A methionine sits midway along the site on this target, with threonine, alanine and leucine close by and several glutamates within reach. A binder has to cover that greasy stretch and still answer the acids around it. The target is Protein FAM33A from Caerostris, possibly one domain of it; the family belongs to the Ska complex, which helps chromosomes hold on to spindle microtubules.

Target sequence: MYKNRKRNFQHLVQLIEEIESTFLYASNSFDCLRQELNAHTSLDPEKLTACDCRVREQDSKTLLKVLQEHRKMTEELKELCKMIVCEVKDYNHPALLNRQKDINLKITELLDNLSHEELQVDQYQIKLFRQISSTIAKSE

The binder is an 80-residue minibinder, and the design that serves as the first template is this one.

Starting binder sequence: DLKELLKALEEKRKKLKDEYEEEERREERELRREEERRDERDEEEFRIRRLRFLLKKIQRRVGLQHIDVQMVKVMFLMRQ

This is the structural model for those sequences.
């Protein structure tokens, strides 16, 4: 264990720096996706034709799949970060440990935001489906 | 036009995903071969190499997510 300990510590620092960069890219991708989601869900289904509702329902399925893949990746990043904390603890380096714990908090916040957006898309998809059904019933 | 852009993005995503999966298979095989020789290596060094491998997989997923966001943007522009 004490062999190459300085080298191994330097590699852990590099991992944490790369995790910070990776989280920034993931967070920026989510921010862009959330902007598209907000634009997508802002239009009231009652103001759309049945054809437009069907198209938007399919788009909602695609968007939900993308969000779910984002969440799965972010969960994997969270698990990796837990393993990093375990490795860093043995070095008695409070600043580095706190740096990684701060990232872990931000990852948890991103997961909460992803879950919220998934719910919003799902609720919008339900509204679209109800509107399609209502329009068909009225035309009969 | 937007349909050709969307098709190009889909092709880029598939090509990149296939390349990443091949790279990951090679890297996993190398990691397993190193595990078989670990009695000649520091256990901490091996754990750190495993963490590096896992991070690289995540970084690849982030790259694919970027393409997914571009595809969503194009998809919604097509609705206008």
């Amino acid at each position: 264990m004490y062999k190459n300990r300085k080298r191994n510590f330097q590699h852990l620092v590099q991992l944490i720096e790369e995790i910070e960069s990776t989280f920034l890219y993931a967070s920026n991708s989510f921010d862009c996706l959330r902007q598209e989601l907000n634009a997508h869900t802002s239009l009231d289904p009652e103001k759309l034709t049945a054809c437009d509702c069907r198209v938007r329902e399919q788009d909602s399925k695609t968007l939900l799949k993308v969000l779910q893949e984002h969440r799965k990746m972010t969960e994997e990043l969270k698990e990796l970060c837990k393993m990093i904390v375990c490795e860093v603890k043995d070095y008695n380096h409070p600043a580095l440990l706190n740096r990684q714990k701060d990232i872990n908090l931000k990852i948890t916040e991103l997961l909460d935001n992803l879950s919220h957006e998934e719910l919003q898309v799902d609720q919008y998809q339900i509204k679209l489906f109800r509107q399609i059904s209502s329009t068909i019933a009225k035309s009969e | 036009d937007l349909k050709e852009l969307l098709k190009a993005l889909e092709e880029k995503r598939k090509k990149l995903k296939d390349e990443y999966e091949e790279e990951e298979r090679r890297e996993e095989r190398e990691l397993r071969r190193e595990e078989e020789r670990r009695d000649e290596r520091d256990e901490e060094e091996f754990r750190i190499r495993r963490l590096r491998f896992l991070l690289k997989k995540i970084q690849r997923r982030v790259g694919l997510q970027h393409i997914d966001v571009q595809m969503v943007k194009v998809m919604f522009l097509m609705r206008q």

The methionine is M73 of the target. In the starting design three residues of the binder's second helix, I58, R61 and V62, all touch it. Further along that helix, L51, L54 and L55 cover target residues such as L15, I19 and L80, while V69, V72 and F76 cover the stretch around L33 and L63. Arginines pair with target acids: R47 with E87, R52 with E18, R61 with E76 and R79 with D59. Both the structures and the verdicts below are computed, from predicted complexes judged at the binding interface; nothing here is measured. Each variant is compared with the template, meaning the best design so far.

The variant I58L + V62F changes two neighbors on the binder's second helix, both facing M73. It is expected to bind about as well as the template, which stays as it is. L58 keeps all four of I58's target contacts, M73, E76, L77 and L80. F62 keeps Y25, A26 and M73 and adds T22 and H70, as a larger aromatic side chain plausibly can. Elsewhere binder L51 lets go of L80 and V72 of L33, which may offset the gain.

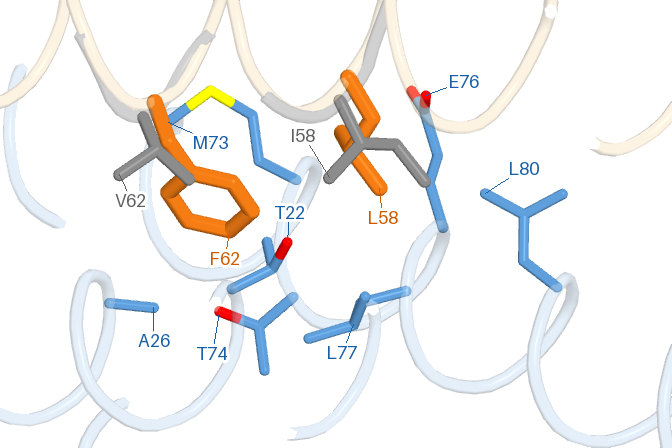
I58L and V62F with target residues T22, A26, M73, T74, E76, L77 and L80; the old side chains are gray, the new ones orange and the target's residues blue. Each close-up shows one of several predicted models, with close polar atoms joined by dashes; the discussion ignores those that don't recur across predictions.

Next, I58L is paired with K73Q, a mutation nearer the end of the binder's second helix. No real change in binding is expected, so the template stands. L58 again reproduces the contacts of I58. K73 lies against the target's E36, and Q73 stays there without the positive charge. Since the template shows no salt bridge at this spot, the mutation probably has little to lose.

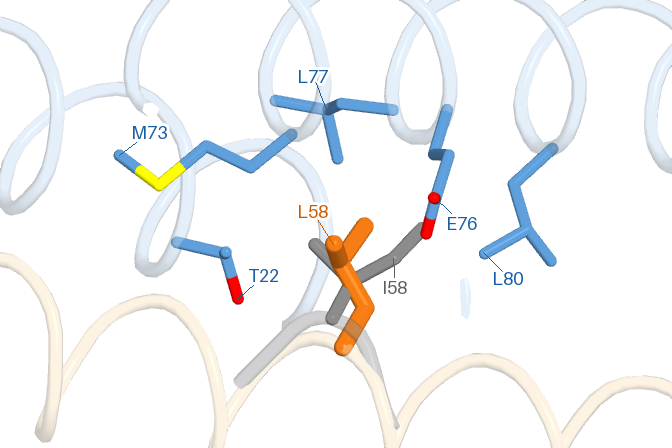
I58L with target residues T22, M73, E76, L77 and L80.

R61G + F76M trims two larger side chains on the same helix. The prediction puts this variant level with the template, and neither mutation is kept. R61 pairs with the target's E76 and lies over M73; G61, with no side chain, keeps only a marginal contact with M73. M76 holds on to E36 and H40 but loses L63. Binder L54 picks up M83, yet the contacts don't really explain why such losses cost nothing.

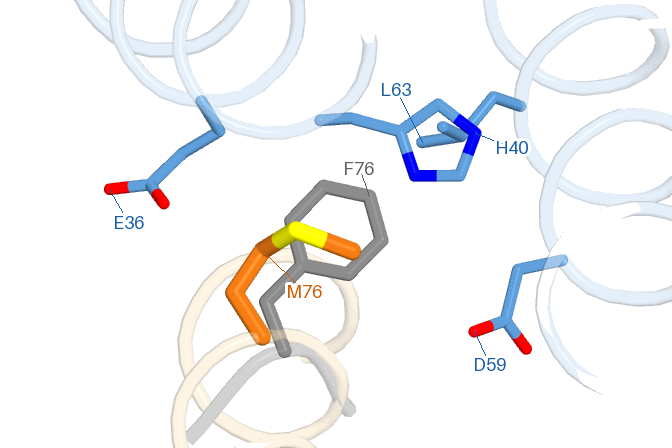
F76M with target residues E36, H40, D59 and L63.

The variant L55V + I58L + V62F adds a shorter side chain at position 55 to a pair already seen. Here too the expected binding matches the template's, and nothing is carried forward. L55 sits against the target's E18, I19 and L80; V55 lies near those residues and L15, but only loosely. F62 again reaches T22 and H70. Binder R52 trades its salt bridge with E18 for an H-bond to Q14. The bulkier F62 may make up for the slimmer V55.

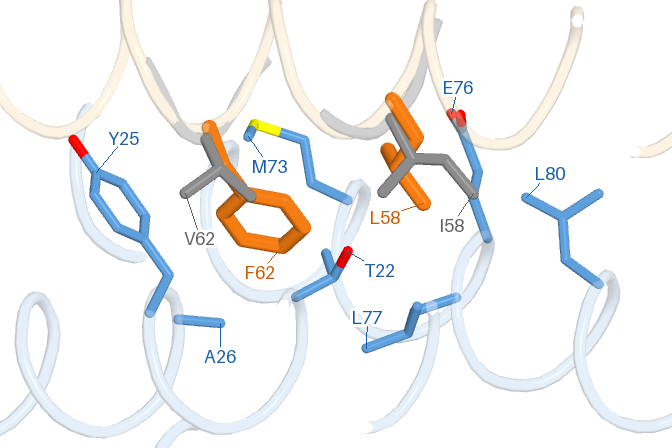
I58L and V62F with target residues T22, Y25, A26, M73, E76, L77 and L80.

I58W + Q59R puts two large side chains side by side. It is expected to be neither a stronger nor a weaker binder, so I58 and Q59 remain. W58 gives up E76 and L80, touches T22, F23, M73 and L77, and makes an H-bond to the backbone of M73. R59 keeps its H-bond to T22 and turns the one to E18 into a salt bridge. That acid is already paired with binder R52 in the template, which may limit what a second positive charge adds.

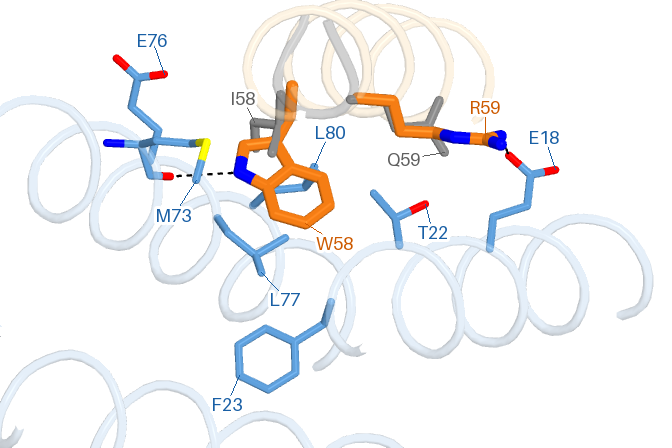
I58W and Q59R with target residues E18, T22, F23, M73, E76, L77 and L80.

L55I + M75F pairs a subtle change of shape with an aromatic swap. The expected outcome is no different from the template, which is retained. I55 still covers I19 and L80 but no longer E18. M75 touches the target's D59 and T62, whereas F75 has only a faint contact with D59. Binder I58 also loses M73, and Q59 its H-bond to E18. The contacts lean toward a loss that the prediction doesn't register.

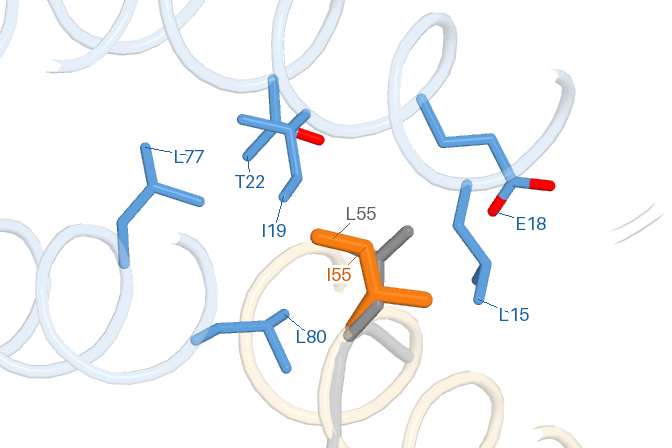
L55I with target residues L15, E18, I19, T22, L77 and L80.

The variant R52K + H66K + M75Q alters three positions spread along the binder's second helix. Its expected binding is on a par with the template, and all three mutations are dropped. K52 loses the salt bridge to E18, keeps L15, and gains contact and an H-bond with H11. K66 stays at the edge of S29, much as H66 does. Q75 exchanges the packing of M75 for an H-bond to D59. One polar contact seems to stand in for another.

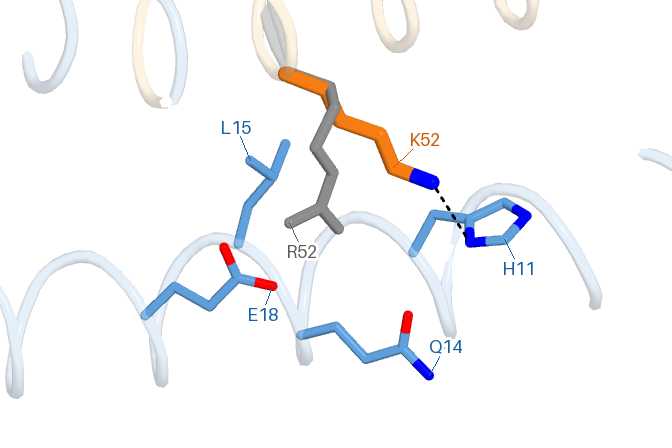
R52K with target residues H11, Q14, L15 and E18.

R52Q + M75G revisits two of those positions with a neutral side chain and with none. Again the variant is expected to perform like the template, so R52 and M75 stay. Q52 still lies on L15 but, being uncharged, cannot form the salt bridge with E18. G75 has no steady contact with the target. Binder R79 now also packs against D59, and V69 reaches L33 as V72 leaves it, a reshuffle that may balance the losses.

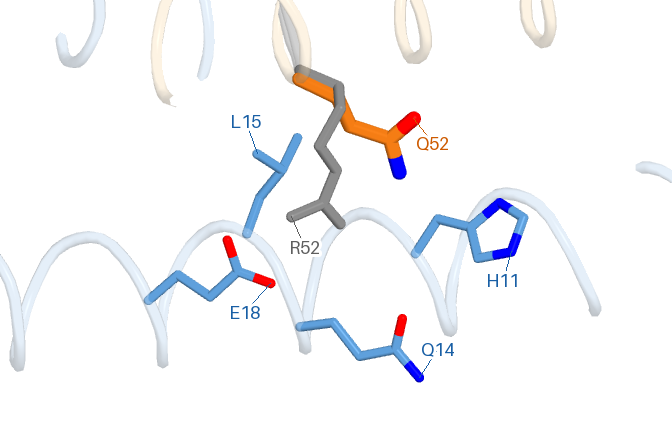
R52Q with target residues H11, Q14, L15 and E18.

In L54Y + R61Q, a leucine becomes tyrosine and an arginine loses its charge. Predicted binding holds steady, and the template doesn't change. L54 rests on the target's L80, while Y54 rests on M83 instead. Q61 keeps its place over M73 but, without a positive charge, gives up the salt bridge to E76. One greasy contact replaces another, and the missing salt bridge seems to matter little here.

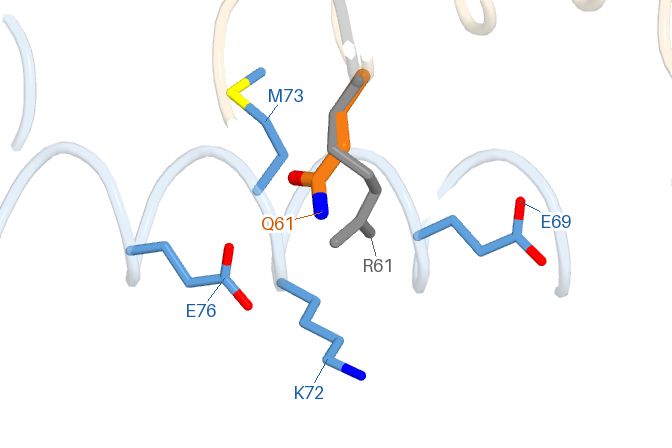
R61Q with target residues E69, K72, M73 and E76.

The variant E44L + H66D + M75S touches the start, middle and later part of the binder's second helix. It too is expected to bind about as well as the template, and none of the three is kept. E44 forms H-bonds with N8 and Y91 but sits near E87, which carries the same charge. L44 loses both H-bonds and that likely repulsion, which may roughly cancel. D66 gains H-bonds to Y25 and S29, whereas S75 has no steady target contact.

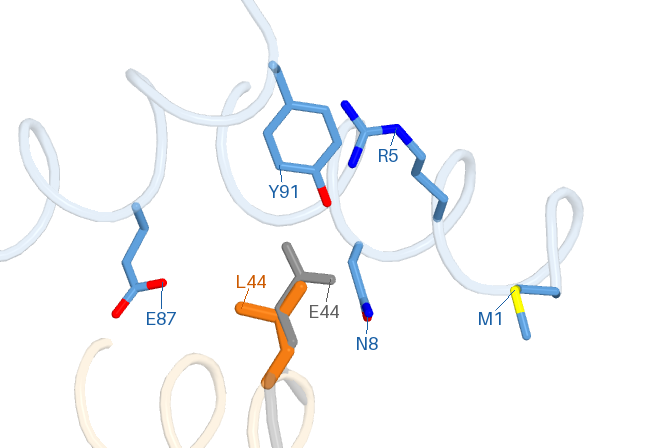
E44L with target residues M1, R5, N8, E87 and Y91.

E44V + V69S removes a charge at one end of the interface and adds a hydroxyl toward the other. The model sees no meaningful difference in expected binding, and the template carries on. V44 touches only N8. V69 covers S29 and C32; S69 gives up that packing for H-bonds to S29, both its side chain and its backbone. A small polar side chain suits a serine, which may be why the exchange comes out even.

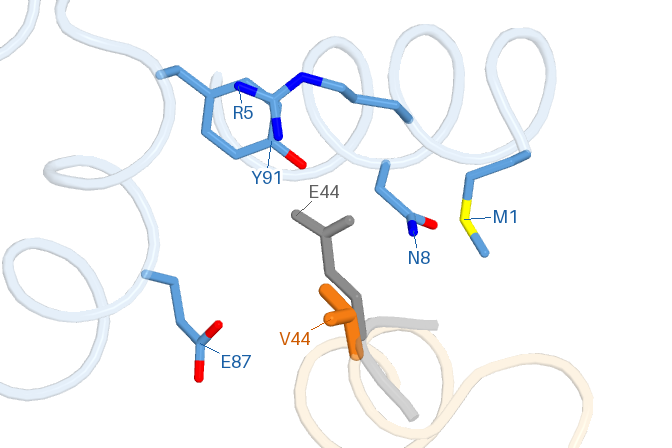
E44V with target residues M1, R5, N8, E87 and Y91.

R13M + R47G + L51I includes a mutation on the binder's first helix, at R13. This variant is also expected to match the template, not beat it, and is set aside. M13 loses the salt bridge to the target's E69, and G47 loses the one to E87. I51 keeps all of L51's partners, L15, L80, M83 and I84. Small gains by binder I48, L54 and V69, on H11, M83 and L33, may cover for the missing charge pairs.

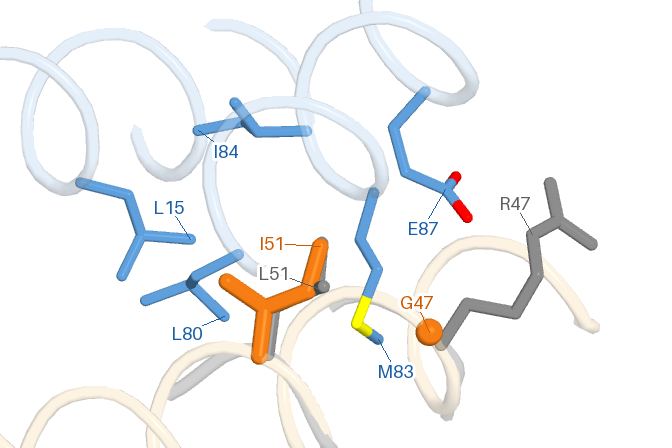
R47G and L51I with target residues L15, L80, M83, I84 and E87.

The variant E24N + L55V joins a mutation on the first helix to the shorter side chain at position 55. It is expected to be a stronger binder than the template, and both mutations are carried forward. Neither E24 nor N24 has a steady contact with the target. V55 now sits firmly against L15, E18, I19 and L80, one residue more than L55 covers, so the slimmer side chain may fit better here. The two mutations are never tested apart, and L55V gave no gain alongside I58L and V62F, so the credit stays open.

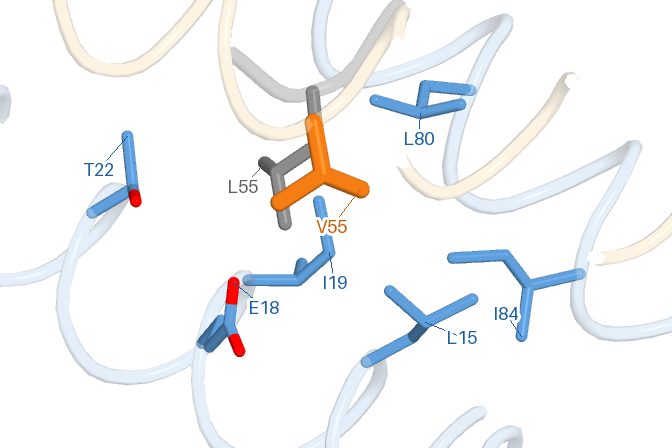
L55V with target residues L15, E18, I19, T22, L80 and I84.

On this new template, I58L + V62F + Q65H alters three residues around M73. The variant is expected to be a weaker binder, and the template keeps I58, V62 and Q65. L58 gains E76 and L80, and F62 touches the same residues as V62. H65 keeps its H-bond to H70 but loses the one Q65 makes to the backbone of V66. Binder V55 also loses E18, and L54 loses M83. These losses may outweigh the gains, though no single mutation can be blamed.

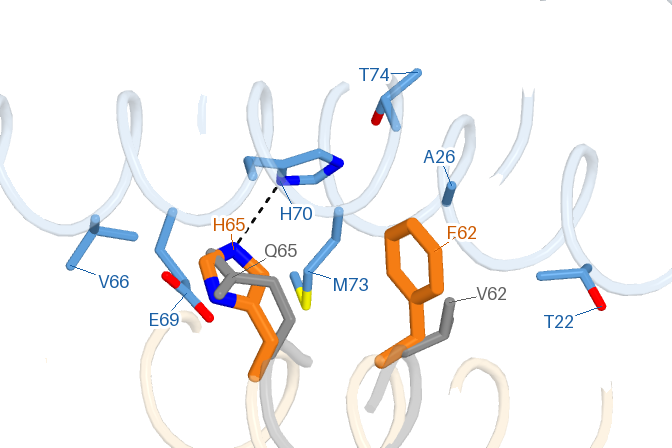
V62F and Q65H with target residues T22, A26, V66, E69, H70, M73 and T74.

D42G + V72T + K73R changes the loop before the second helix and two adjacent residues late in that helix. This variant is expected to be a stronger binder than the template, and all three mutations are kept. D42 only grazes N8, and G42 has no steady contact. V72 covers E36 and V66, while T72 has just light contacts with L33, L63 and V66. R73 keeps K73's place on E36 and adds a salt bridge. That opposite-charge pair is the clearest gain, though the three mutations are not separated.

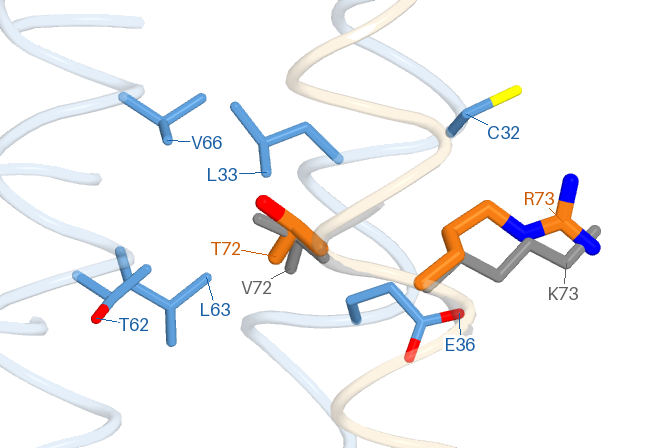
V72T and K73R with target residues C32, L33, E36, T62, L63 and V66.

With those changes in place, I48F + I58N + Q59N combines a larger aromatic with two asparagines. Expected binding is about the same as the template's, so the mutations are not adopted. F48 keeps N8 and L12 and adds H11 and E87, in line with its size. N58 replaces I58's packing on M73, E76 and L77 with H-bonds to E76 and the backbone of M73. N59 still holds T22. The wider reach of F48 may offset the greasy contact lost at position 58.

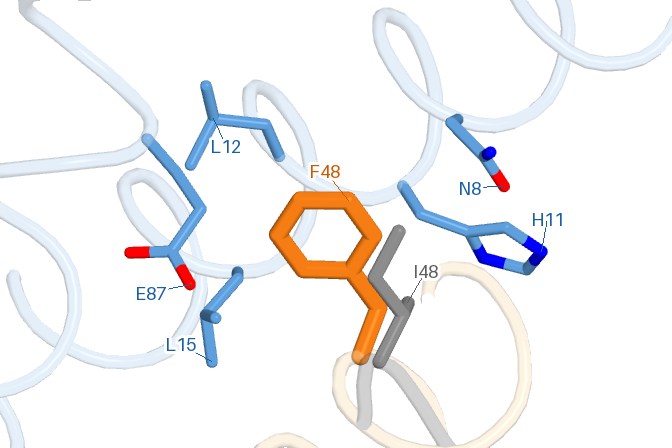
I48F with target residues N8, H11, L12, L15 and E87.

The best design overall is therefore the template carrying E24N, D42G, L55V, V72T and K73R, and it is expected to be a far stronger binder than the starting design.

Final binder sequence: DLKELLKALEEKRKKLKDEYEEENRREERELRREEERRDERGEEEFRIRRLRFLVKKIQRRVGLQHIDVQMTRVMFLMRQ

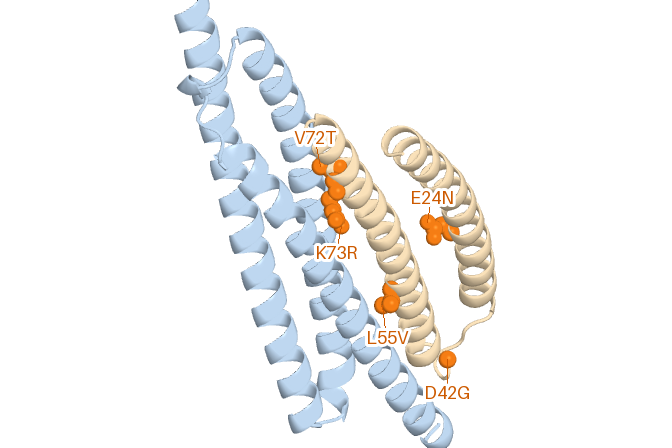
The whole final complex, with the target in pale blue, the binder in pale orange and the side chains that differ from the start as orange spheres.

What this target seems to want is one long binder helix with a greasy face and charges at its edges. In the final model, I48, L51, L54, V55, I58 and V62 carry the greasy face, running from the target's L12 past L15, I19 and L80 to M73 and A26, with V69 and F76 extending it to L33 and L63. Medium-sized aliphatic side chains suit most of it. The predictions favor valine at 55, with the doubt that it gains only alongside E24N. At 58 and 62, leucine and phenylalanine never bring a gain, and they appear in the one variant expected to be weaker.

Around that face the target is rich in acids, so positive side chains are the natural partners: R47 for E87, R52 for E18, R61 for E69 and E76, R73 for E36 and R79 for D59. Arginine at 73 is the best supported, since it arrives with a predicted gain while glutamine there brings none, though it comes with two other mutations. Losing the charge at 47, 52 or 61 leaves the outcome unchanged in the combinations tried, so those pairs look helpful but not essential. Q59 and Q65 add polar contacts with T22, H70 and the backbone of V66, and keeping Q65 is the cautious choice, because its only replacement belongs to the weaker variant. Position 75 accepts anything tried, with no gain.

What the predictions advise against is enlarging or reshaping several residues around M73 at once, even when the new side chains show more contacts. By general chemistry, new acids facing E18, E36, E69, E76 or E87 are also best avoided.